Client: The target is Immunity protein 10, from Spirosomataceae.

Target sequence: MKFSASAVNISKDENDILMIGFLEDENYDNYVVIQFSNDFEEQDKSFNWSKYYLELSKLGGCYSCIDTIILTKKHFEISLNDYGKKVLNYDKISISYDISLEEFTKLQKYINIIFKDEEKIVLKSL

Starting minibinder: NEYFLKFLKYIAYFHKRVKKIVKSDDFENYEEKLKKLTKEFMEKEGIEDEEELEEELFQYARKLLENLIKQKEEKKK

Consultant: Every structure and effect here comes from comparing predicted interfaces, and none is measured.

Client: What do K16Q and K23E do to the starting binder?

Consultant: The candidate comes out behind in the prediction, so the start remains the incumbent, our best design so far. In helix 1, K23 forms salt bridges with the target's E41 and D44, whereas glutamate puts a negative charge beside them. Q16 keeps the contact with target I17, so repulsion at position 23 is the likelier cause.

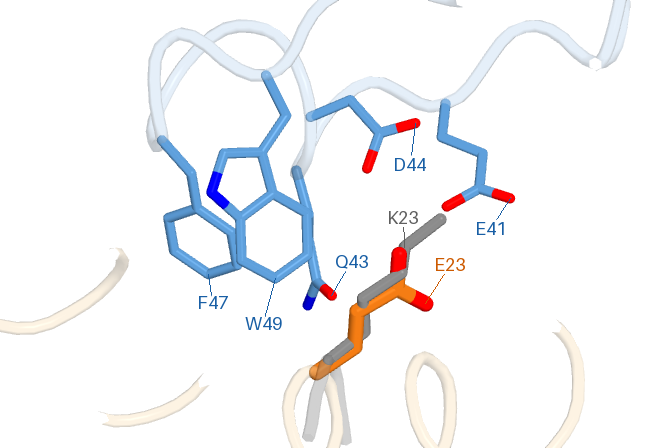
K23E near target E41, Q43 and D44, with the old side chain gray, the new one orange and target residues blue. In every panel, a dashed line is a polar contact in that particular model; only those that persist from model to model count as bonds in the text.

Client: How about K16M with K75E?

Consultant: They leave the prediction about level, and neither is kept. Position 16 shifts from the target's I17 to its N15. In helix 3, E75 lies against target F47 as the lysine does and adds N48, suggesting that charge matters little there.

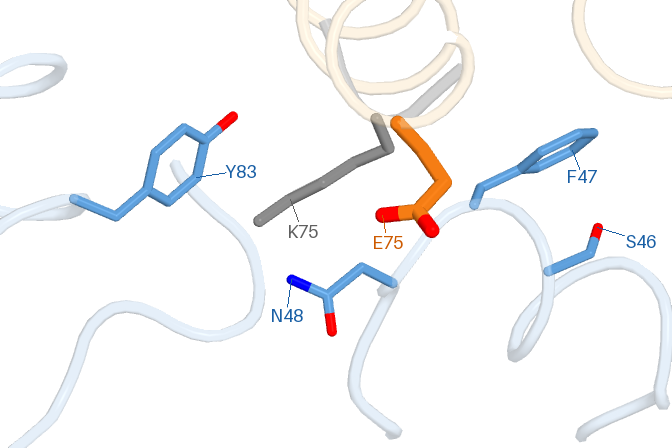
K75E beside target F47, N48 and Y83.

Client: And Q71M with K72I, both in helix 3?

Consultant: By the model, binding is about as likely as before, so the incumbent stays. M71 gives up hydrogen bonds to the target backbone at G61 and Y63 but rests against C62 and Y63, which may compensate. I72 meets target F47 and W49 just as lysine does.

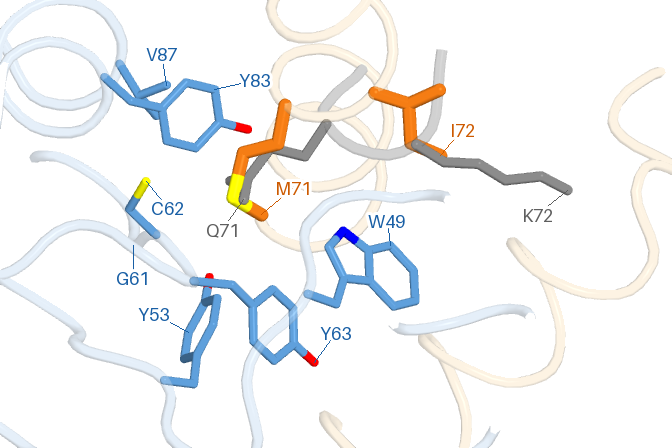
Q71M and K72I with target W49, G61, C62 and Y63.

Client: What happens with N67D and K75F?

Consultant: This candidate comes out ahead in the prediction and becomes the incumbent. F75 extends the contact with target F47 to N48 and Y83, plausibly because a ring suits those aromatic neighbors. D67 keeps a hydrogen bond to the target's G61 backbone but loses the one to Y53. Binder V22 and Q71 also gain contact with target W49. The phenylalanine looks like the useful substitution, though it is never tested alone.

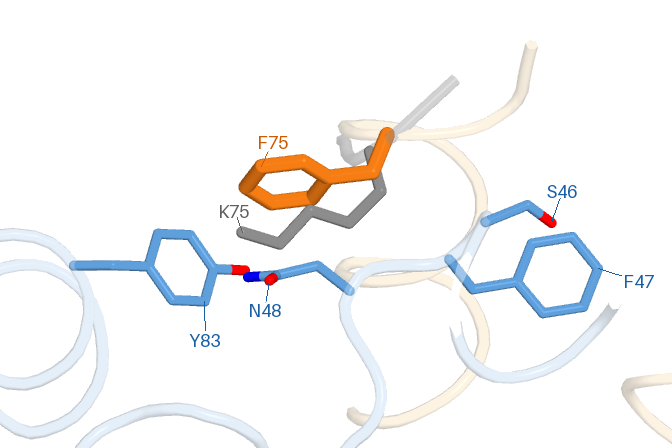
K75F among target F47, N48 and Y83.

Client: What follows from adding N1S, I11K and H15M?

Consultant: The design is more likely to bind, by the model, and all three carry forward. In helix 1, I11 offers only nonpolar contact with target M19 and V33. Lysine still lies along V33, while its charged tip reaches the target's Y31 for a hydrogen bond and E55 for a salt bridge. M15 trades a hydrogen bond to target Y63 for packing, and S1 lets go of target A7. The lysine may explain the gain, but its share can't be separated.

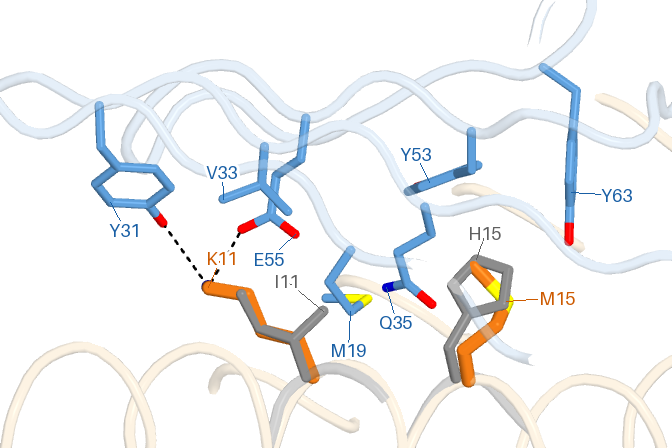
I11K and H15M with target Y31, V33, E55 and Y63.

Client: How does a candidate with A12L, M15W and Q71Y fare?

Consultant: It falls far behind in the prediction and is dropped. L12 and W15 touch more of the target, including D13 and F36 respectively. Y71, however, loses glutamine's hydrogen bonds to the target backbone at N48 and Y63, and leaves W49 and Y83 for G61, C62 and V87. That rearrangement, or the combined bulk of three larger side chains, may be responsible.

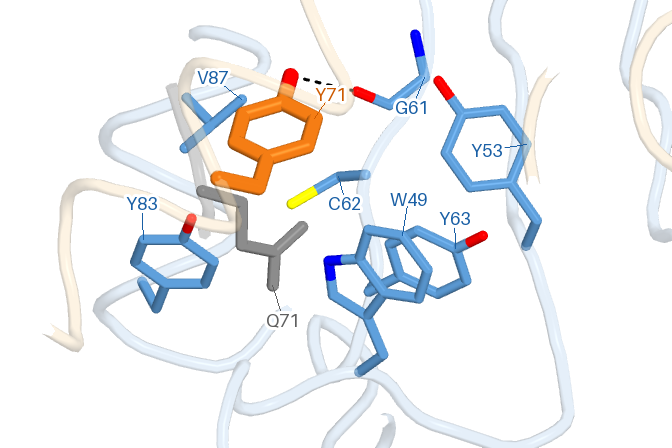
Q71Y near target W49, G61, C62, Y63 and V87.

Client: What about F7L and E74D?

Consultant: The prediction is essentially a tie, so the incumbent stands. In helix 1, L7 holds on to target Y28 but not Y31, while binder F4 picks up both rings, perhaps making up the difference. In helix 3, the shorter D74 keeps the hydrogen bond to target Y83 and loses the salt bridge to K86.

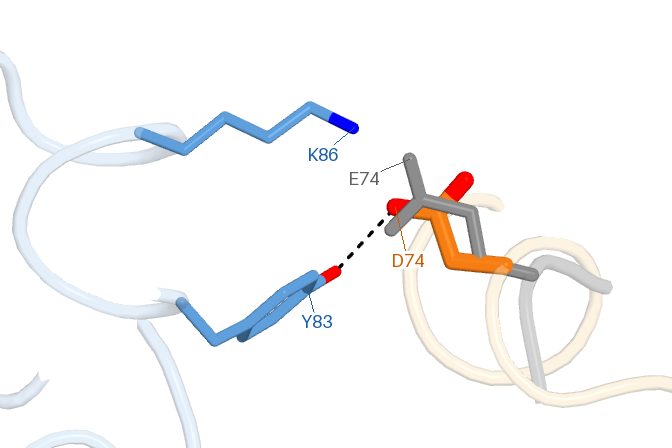
E74D beside target Y83 and K86.

Client: And L8V together with E74Q?

Consultant: These make the design neither more nor less likely to bind, by the model, and aren't adopted. L8 sits against target M19 and V33, which the shorter valine only grazes. Q74 gives up the polar links to target Y83 and K86. The thinner contacts don't explain the unchanged result.

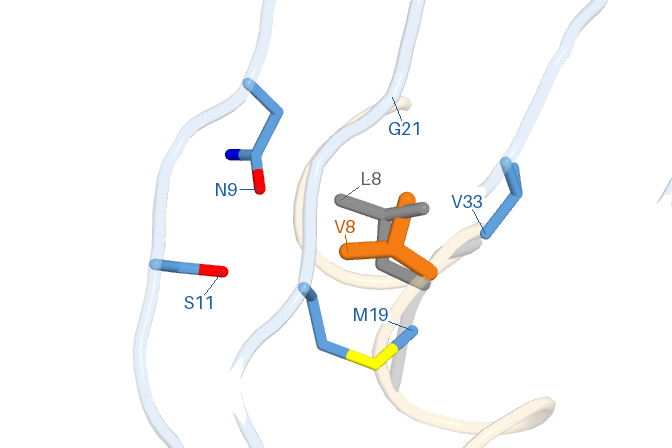
L8V facing target N9, S11, M19 and V33.

Client: What comes of F7M and K16P?

Consultant: The pair moves ahead in the prediction, giving a new incumbent. Flexible M7 keeps both target Y28 and Y31, and binder F4 gains contact with them. Position 16 moves from target N15 to I17. Proline usually strains a helix, and F4 makes the same gains in the level F7L candidate, so the reason is unclear.

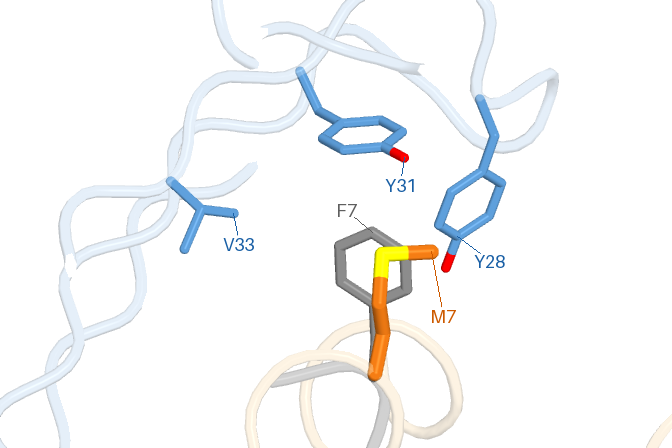
F7M next to target Y28, Y31 and V33.

Client: Suppose the substitutions are K19A, K23L and D67A?

Consultant: Then binding is far less likely, by the model, and the incumbent is unchanged. K19 loses its salt bridge to target D44, and K23 those to E41 and D44. Their replacements find nonpolar contacts, including target F40, which apparently cannot stand in for charge pairing. D67 has only a marginal hold on the target to lose, which points toward the lysines.

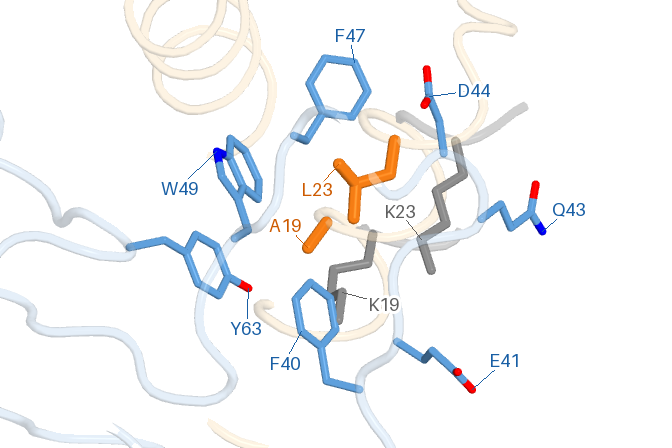
K23L and K19A with target F40, E41, D44 and W49.

Client: What is the effect of K11F and Y60F?

Consultant: The prediction puts this candidate far behind, so it is set aside. The target's E55 takes a salt bridge from K11 in helix 1 and a hydrogen bond from Y60 in helix 3, and phenylalanine can supply neither. F11 still lies against it, F60 has no stable contact, and binder D67 now brings a like charge close. Leaving that acid without its partners is probably costly.

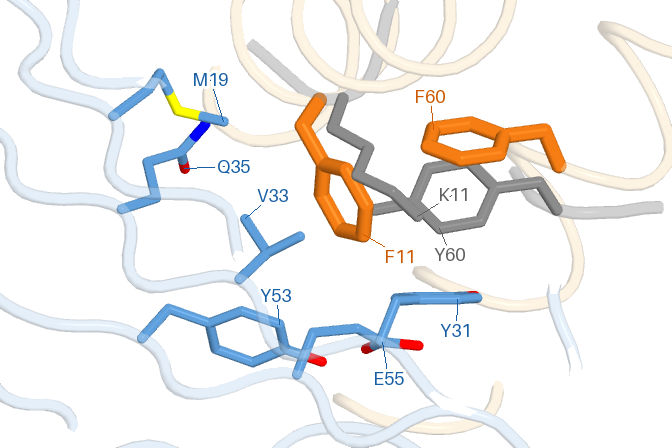
K11F and Y60F around target M19, V33 and E55.

Client: And Y60F combined with L68Y and K76T?

Consultant: That design is much less likely to bind, by the model, and is also discarded. Position 60 again loses its hydrogen bond to target E55. Y68 keeps leucine's target neighbors, W49, Y53 and Y63, and adds a hydrogen bond to Y63, though it may crowd them. T76 meets target F47. Y60F is common to this setback and the previous one, which implicates the hydroxyl without isolating it.

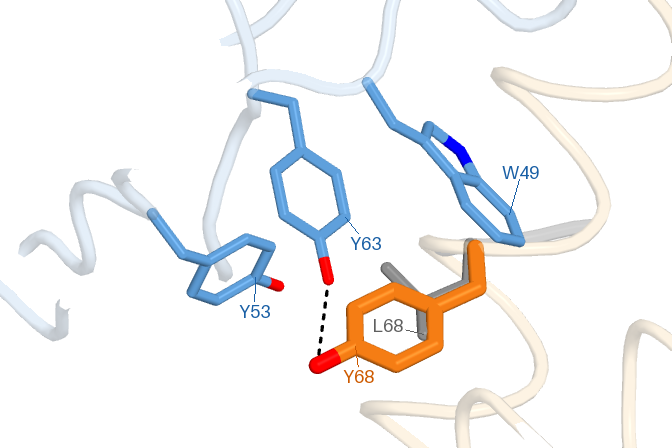
L68Y amid target W49, Y53 and Y63.

Client: Where do L5P and E74Q leave things?

Consultant: About even in the prediction, with the same incumbent. Near the start of helix 1, proline loosens the contact with target N9. Q74 rests on target Y83 without the hydrogen bond or the K86 salt bridge, another sign that those links may be dispensable.

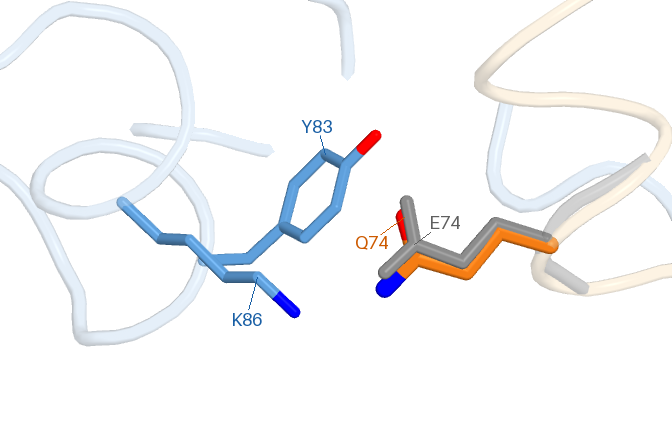
E74Q alongside target Y83 and K86.

Client: How do L5F, D67W and K72E compare?

Consultant: They come out behind in the prediction and aren't retained. F5 only brushes the target, and E72 stays on target F47. W67 spreads over target E55, K58, L59 and G60, but binder L68 loses target Y53, and binder Q71 loses target N48 and W49. The large ring may be nudging helix 3 away from more useful contacts.

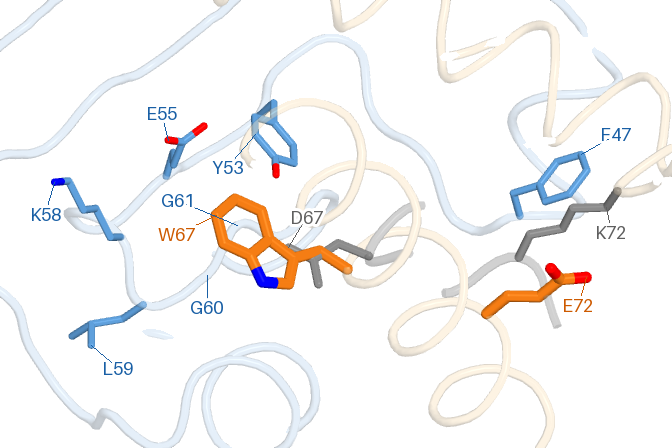
D67W and K72E with target F47, E55, K58, L59 and G60.

Client: What about A12Q, M15W and K72M?

Consultant: The model finds no real difference, so the incumbent holds. Q12 hydrogen bonds to the target's I17 backbone, W15 reaches target I17, F36 and S37, and M72 adds target W49, all without net benefit. Since tryptophan is tolerated here, it seems unlikely to explain the earlier A12L, M15W and Q71Y result by itself.

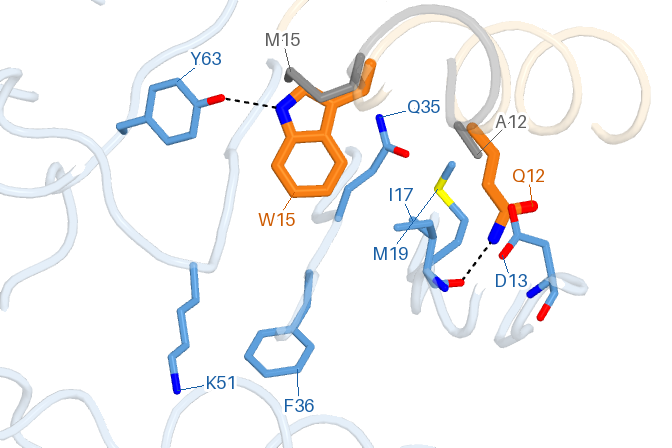
M15W and A12Q near target D13, I17, Q35, F36 and Y63.

Client: And A12L with K23R?

Consultant: This candidate draws level in the prediction and isn't taken up. L12 touches target I17 as well as M19. Arginine preserves the salt bridges to target E41 and D44 and adds D39, though it leaves W49, so either positive residue seems to serve. The tolerance of L12 also strengthens the suspicion against Q71Y.

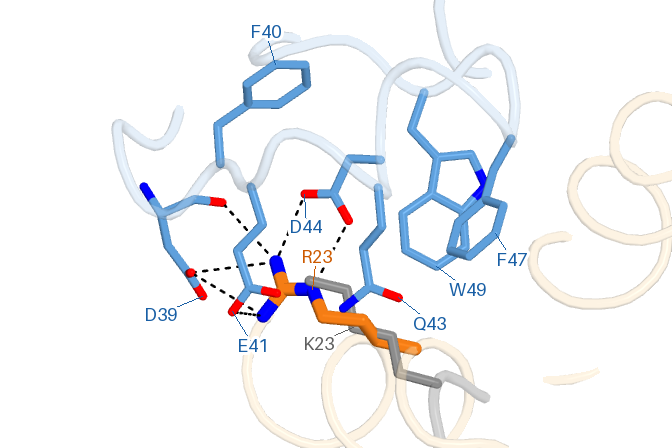
K23R beside target D39, E41, D44 and W49.

Client: Which design is best overall?

Consultant: The incumbent carrying N1S, F7M, I11K, H15M, K16P, N67D and K75F. By the model, it is far more likely to bind than the start, and its interface is predicted with confidence.

Final sequence: SEYFLKMLKYKAYFMPRVKKIVKSDDFENYEEKLKKLTKEFMEKEGIEDEEELEEELFQYARKLLEDLIKQKEEFKK

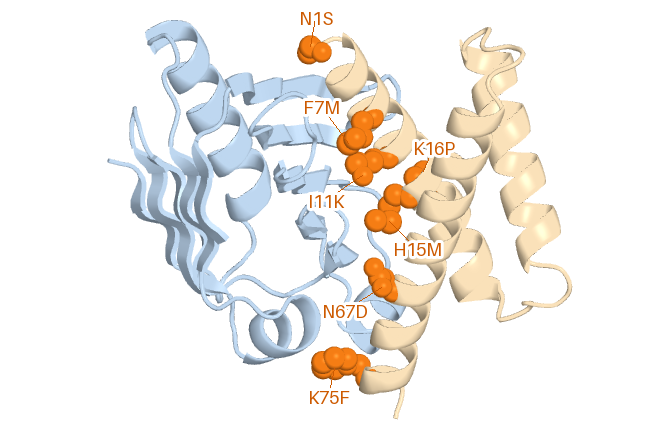
The whole final complex, with the target pale blue, the binder pale orange and side chains that differ from the start as orange spheres.

Client: So what does this target want from a binder?

Consultant: The predictions favor nonpolar packing combined with partners for the target's acids, though each position's role is inferred from grouped substitutions. In helix 1, that means positive side chains at 19 and 23 for the target's E41 and D44 patch, and lysine at 11 sharing target E55 with Y60 from helix 3. Hydrophobic residues at 4, 7, 8 and 15 cover a target surface including M19, Y28, Y31, V33 and Y53.

In helix 3, they favor leucine at 68 among the target's aromatic rings, glutamine at 71 for backbone hydrogen bonds, though methionine appears tolerated, and phenylalanine at 75 against target F47 and Y83. Binder positions 12, 72 and 74 look permissive. The predictions argue against an acid at 23, stripping the charges from 19 and 23, removing the polar partners of target E55, and placing large aromatic rings at 67, 68 or 71.